# Single-residue swaps in a nanobody modelled against a KTSC domain-containing protein

The target was a KTSC domain-containing protein from Hyphomicrobiales.

Target sequence: MSQAIIIEISGTTAGIIVGSPGNFRFFSSEPAFDRLDGRTFHSAEQARRTAAAHRTAQAPRKDARKAA

Starting nanobody (VHH), numbered sequentially along the chain: QVQLQESGGGLVQAGGSLRLSCAASGFTVSRFLNGWYRQAPGKEREFVAAIKPNGDTDYADSVKGRFTISRDNAKNTVYLQMNSLKPEDTAVYYCAAFYLYSPGIPRYWGQGTQVTVSS

Binding was never measured, and all structures and outcomes below are computational predictions.

## Trial 1: L33G

The swap L33G removed the leucine side chain at a CDR1 position of the binder. The starting design, which served as the baseline, could not be placed reliably on the target, so L33 had no assignable contacts. When introduced into this binder, L33G was predicted to impair binding.

The variant's placement was also uncertain, leaving no contacts to explain the decline. Leucine was retained.

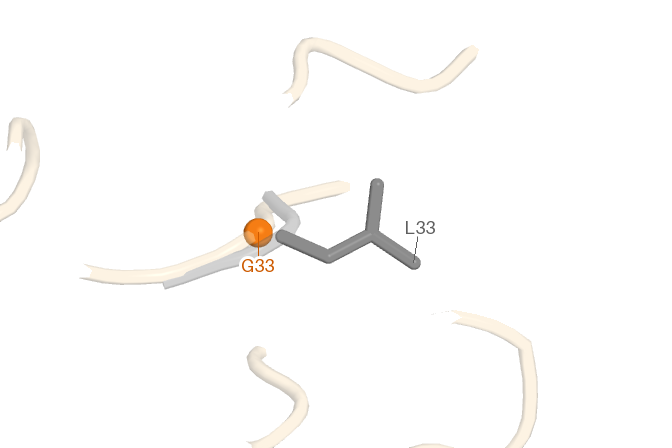
Close-up of L33G with the old binder laid onto the new pose, the old side chain in gray and the new in orange; target residues, blue in close-ups, are too distant to be drawn here. The close-ups each come from a single predicted structure, whose polar contacts are dashed; some don't hold up in repeat predictions, and the text doesn't count them.

## Trial 2: D56R

D56R exchanged a negative charge for a positive one in the binder's CDR2. Without a dependable baseline pose, the partners of D56 were unknown. The call for D56R was that predicted binding went up.

The binder now adopted a defined pose, in which R56 formed salt bridges with target D34 and D37, lay against D34 and hydrogen-bonded to its backbone. An aspartate would probably be repelled by this acidic patch, whereas arginine offers both reach and a complementary charge. The D56R design became the baseline.

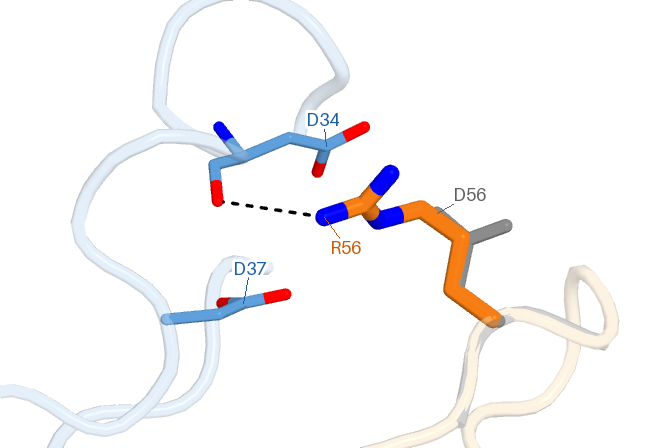
Close-up of D56R with target D34 and D37, the old binder laid onto the new pose.

## Trial 3: A50L

A50L enlarged a binder CDR2 alanine that rested against target F27. Relative to the baseline, the variant was computed to be far worse.

It no longer had a reliable position on the target. Leucine generally pairs well with an aromatic ring, so the likely problem was space: where a methyl group already reached F27, a longer side chain could hold the surfaces apart. The swap was discarded.

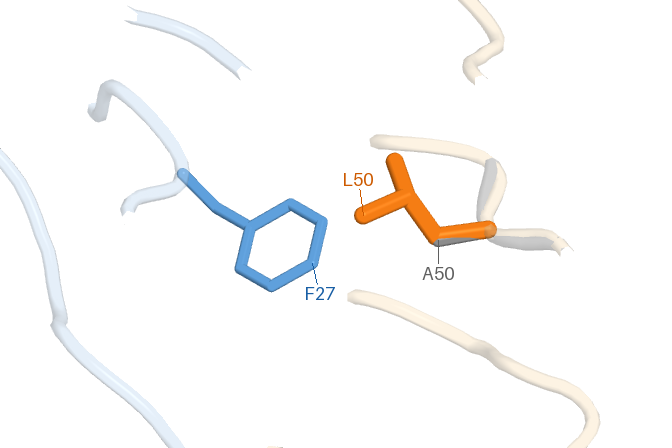
Close-up of A50L with target F27, the variant laid onto the earlier design's pose.

## Trial 4: K52N

K52N put a shorter, neutral amide into the binder's CDR2. K52 had formed salt bridges with target D34 and D37 and hydrogen bonds with the backbone and side chain of target S28. With K52N, the binder was expected to bind much less tightly.

No well-defined complex emerged. Asparagine can donate hydrogen bonds, but it lacks lysine's charge and probably could not link S28 to the acidic patch. The baseline was unchanged.

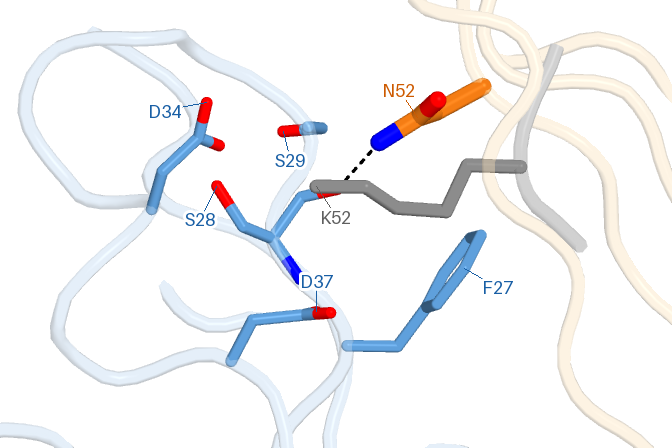
Close-up of K52N with target F27, S28, S29, D34 and D37.

## Trial 5: D58G

D58G removed the side chain of a binder CDR2 aspartate that formed a salt bridge with target R25. In this binder, the swap weakened predicted binding.

G58 made no consistent contact with the target, and a hydrogen bond from binder K52 to target S28 also disappeared. Glycine offered nothing in place of the salt bridge, and its flexibility may have loosened the surrounding part of CDR2. Aspartate was kept.

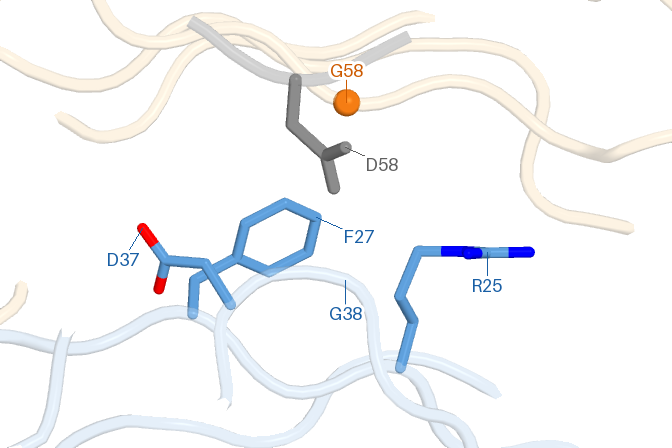
Close-up of D58G with target R25, F27, D37 and G38.

## Trial 6: K52Y

K52Y placed an aromatic ring where the binder's lysine had engaged target S28, D34 and D37. The prediction for K52Y was a steep drop in binding.

The variant could not be positioned with any certainty. Tyrosine is long and ends in a hydroxyl, but it is uncharged and comparatively rigid, which probably made it a poor partner for the target's carboxylates. It was not carried forward.

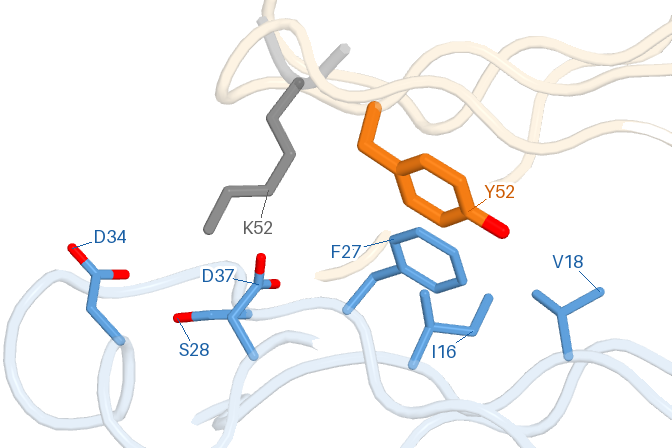
Close-up of K52Y with target I16, V18, F27, S28, D34 and D37.

## Trial 7: A50I

A50I substituted isoleucine for the binder alanine that touched target F27. Against the baseline, the modelled result was far worse.

As with leucine, the pose became unreliable. Isoleucine branches closer to the backbone, so the shared outcome suggested that added volume mattered more than the position of the branch. Alanine stayed.

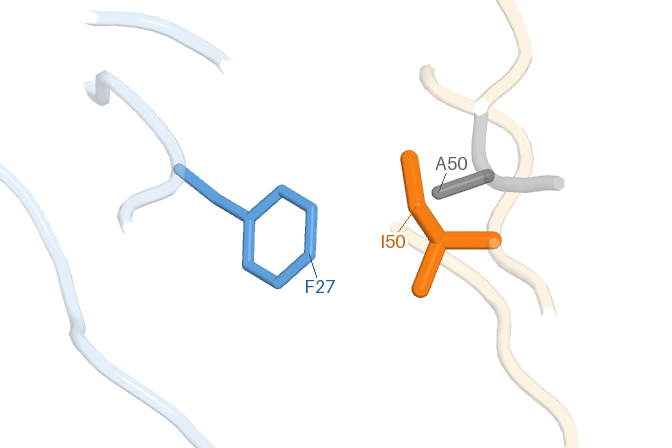
Close-up of A50I with target F27.

## Trial 8: Y101M

Y101M replaced a binder CDR3 tyrosine, which lay against target S29, with flexible methionine. With this swap, the binder was expected to bind about as tightly as before.

M101 gave up the packing with S29 but formed a hydrogen bond from its backbone to target T13. These changes may have offset each other, and the aromatic ring appeared dispensable in this baseline. With no clear gain, tyrosine was retained.

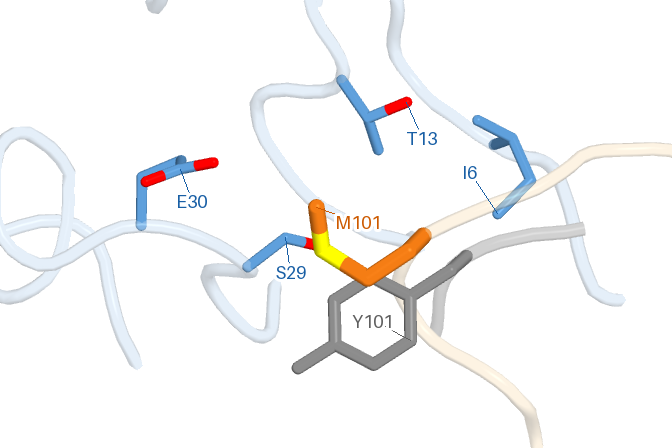
Close-up of Y101M with target I6, T13, S29 and E30.

## Trial 9: S102A

S102A removed the hydroxyl from a binder CDR3 serine that only grazed target I6. When introduced into the baseline, it had essentially no effect on predicted binding.

A102 had no persistent target contact. The serine's marginal contact had presumably contributed little, so little was lost with it. The baseline remained as it was.

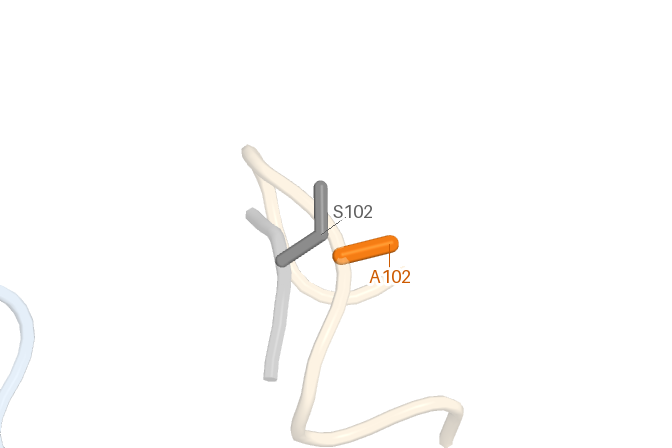
Close-up of S102A, the old binder laid onto the new pose, with no target residue near enough to be drawn.

## Trial 10: D58R

D58R reversed the charge of the binder aspartate paired with target R25. The call for this swap was that modelled binding went down.

No trustworthy pose was obtained. Arginine would have turned an attraction to R25 into a likely repulsion. The same substitution had helped at binder position 56, which faced acidic residues, suggesting that the preferred charge depended on the immediate partner. D58R was dropped.

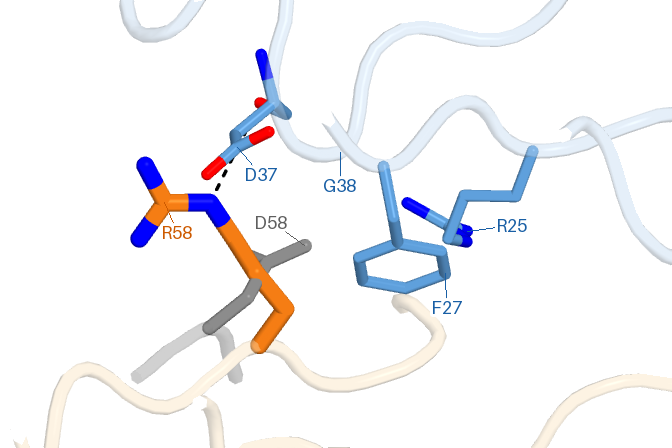
Close-up of D58R with target R25, F27, D37 and G38.

## Trial 11: A50W

A50W introduced tryptophan at the binder position whose methyl group met target F27. Compared with the baseline, predicted binding was far worse.

The complex was again poorly defined. Aromatic rings can stack favorably, but only where there is room for them. Together with leucine and isoleucine, tryptophan pointed to a tight space beside F27, and the swap was set aside.

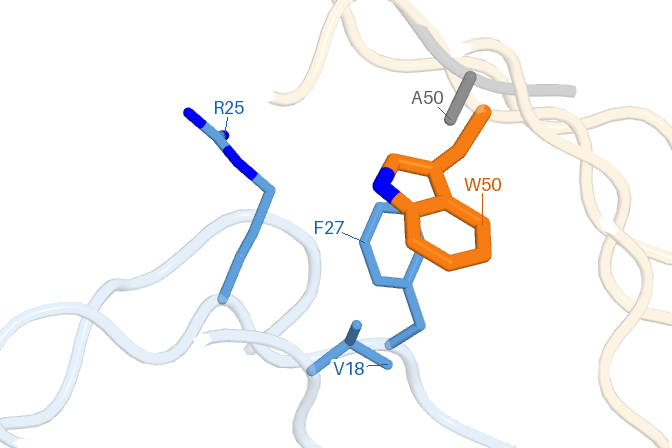
Close-up of A50W with target V18, R25 and F27.

## Trial 12: K52L

K52L substituted a purely hydrocarbon side chain for the binder lysine that linked target S28 with D34 and D37. With leucine there, the binder was expected to hold the target far more weakly.

Its placement was unresolved. Leucine can mimic the nonpolar stem of lysine, but its side chain forms neither hydrogen bonds nor salt bridges, which implicated the charged tip as the important part. Lysine was kept.

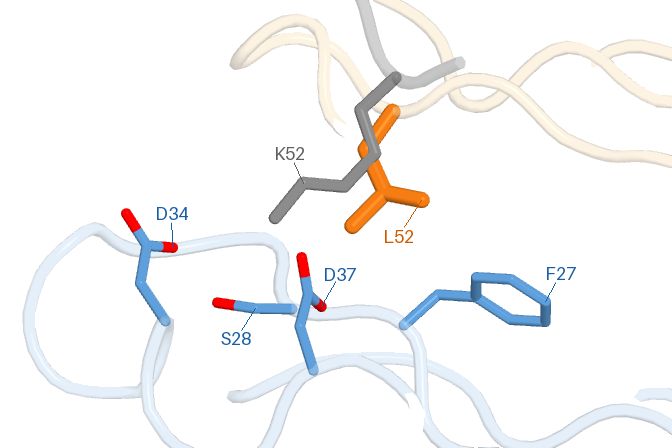
Close-up of K52L with target F27, S28, D34 and D37.

## Trial 13: K52T

K52T exchanged the same binder lysine, the partner of target S28, D34 and D37, for a small residue bearing a hydroxyl. Introduced into this binder, it was predicted to impair binding severely.

The variant lacked a dependable pose. Threonine is neutral and was probably too short to reach the lysine's partners; as with asparagine, polarity alone seemed insufficient. The baseline stood.

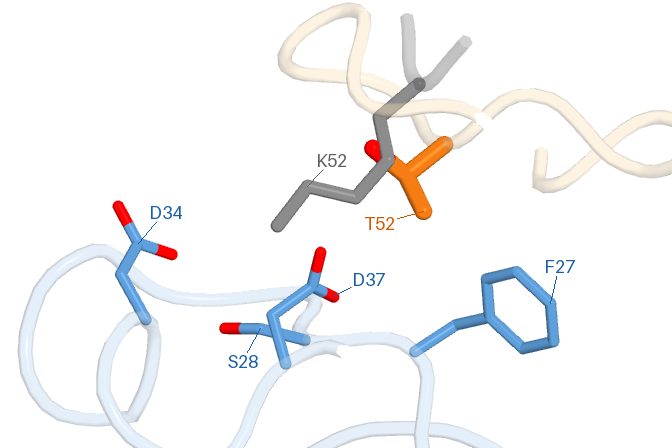
Close-up of K52T with target F27, S28, D34 and D37.

## Trial 14: K52G

K52G removed the binder side chain that bonded to target S28, D34 and D37 altogether. The computed verdict was that binding fell sharply.

Once more, no reliable arrangement was found. Glycine adds no bulk, so crowding could not account for the whole series at this position. Every replacement had removed the ammonium group, and the loss of its interactions was the simplest common explanation. K52 remained.

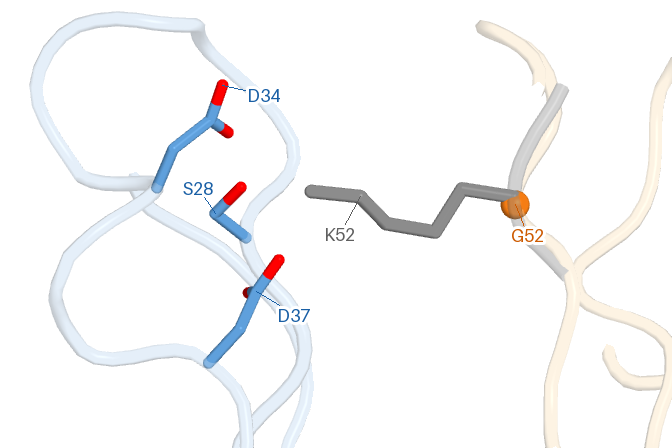
Close-up of K52G with target S28, D34 and D37, the variant laid onto the earlier design's pose.

## Trial 15: L100I

L100I moved a side-chain branch closer to the backbone in the binder's CDR3. L100 had rested against target I16, with its backbone hydrogen-bonded to target S29. Set against the baseline, the variant was predicted to be far better.

I100 preserved those interactions and also packed against S29, while the backbone of neighboring binder Y101 gained a hydrogen bond to target T13. Leucine and isoleucine are isomers, so shape was the likely cause. The β-branched side chain may have fitted the surface more closely and steadied the loop in a conformation suited to backbone hydrogen bonding. L100I joined D56R in the baseline.

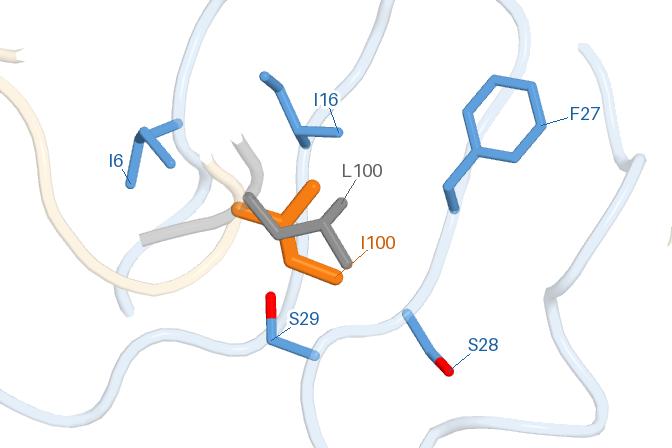
Close-up of L100I with target I6, I16, F27, S28 and S29.

## Trial 16: R107A

R107A shortened a binder CDR3 arginine that leaned on target A4. With R107A, the binder was expected to bind more tightly.

A107 made only glancing contact with A4, so the contacts did not explain the gain. Possibly a long, charged side chain with no salt-bridge partner on the target was costly to confine beside a small nonpolar residue. The swap was added to the baseline.

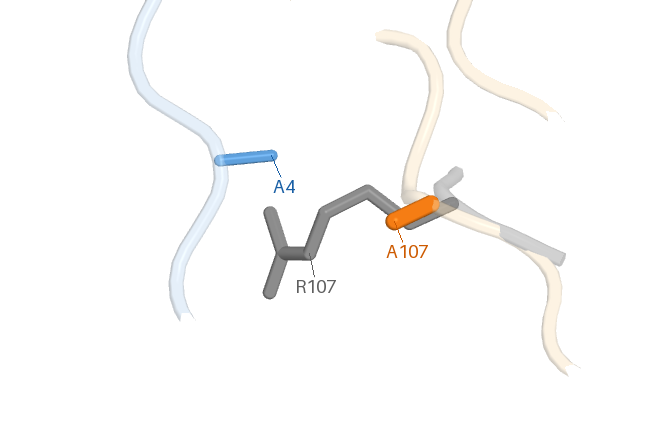
Close-up of R107A with target A4.

## Trial 17: D58I

D58I put a branched hydrophobic residue in place of the binder aspartate that bridged to target R25. When introduced into this binder, it left predicted binding about the same.

I58 lay against target F27 and D37, while the salt bridge was lost, as was the hydrogen bond between the backbone of binder Y59 and R25. The new packing plausibly compensated for those polar contacts, something neither glycine nor arginine had achieved in an earlier baseline. The swap was not adopted.

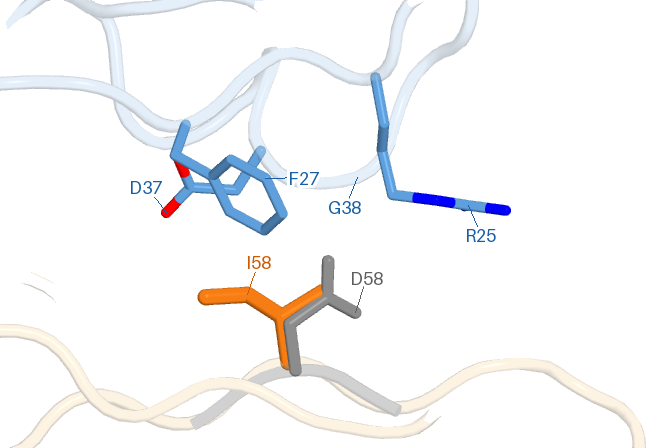
Close-up of D58I with target R25, F27, D37 and G38.

## The best design and what the target favored

The best design carried D56R, L100I and R107A. It was predicted to bind far better than the starting nanobody, and its interface was modelled with confidence.

Final sequence: QVQLQESGGGLVQAGGSLRLSCAASGFTVSRFLNGWYRQAPGKEREFVAAIKPNGRTDYADSVKGRFTISRDNAKNTVYLQMNSLKPEDTAVYYCAAFYIYSPGIPAYWGQGTQVTVSS

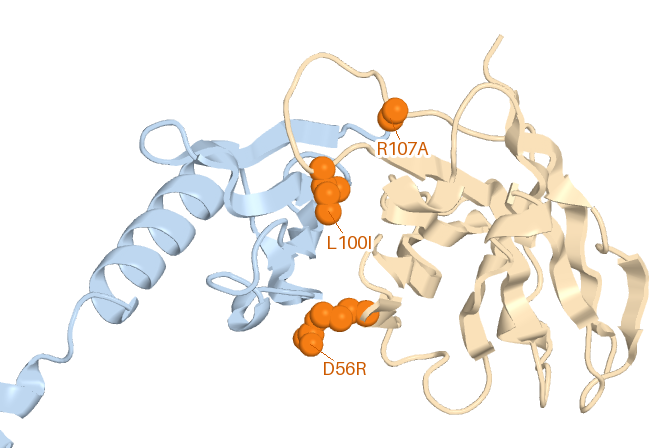
The whole final complex, with the target in pale blue, the binder in pale orange and the side chains changed by D56R, L100I and R107A as orange spheres.

The predictions favored long, positively charged CDR2 side chains opposite the target's acidic patch. In the final design, binder K52 formed salt bridges with target D34 and D37 and hydrogen bonds with target S28, while binder R56 kept its packing and salt bridge with D34. Binder position 58 was served about equally by aspartate, which paired with target R25, and by isoleucine, which packed nearby.

Nonpolar residues covered the target's strands. Binder L33, A50 and framework F47 gathered around target F27, and alanine was strongly preferred to every larger residue tried at position 50. Binder Y37 and F98 met target V18, and binder P103 met target I6, although these binder residues, like F47, were never varied.

In CDR3, the predictions favored β-branched isoleucine at position 100, fitted against target I16 and S29, with the backbone of binder residues 100 and 101 bonded to target S29 and T13, respectively. Position 101 accepted methionine, position 102 accepted alanine, and position 107 fared better with alanine than with arginine. The binder changes they argued against were glycine at 33 or 58, positive charge at 58 and, most strongly, added bulk at 50 or loss of the lysine at 52.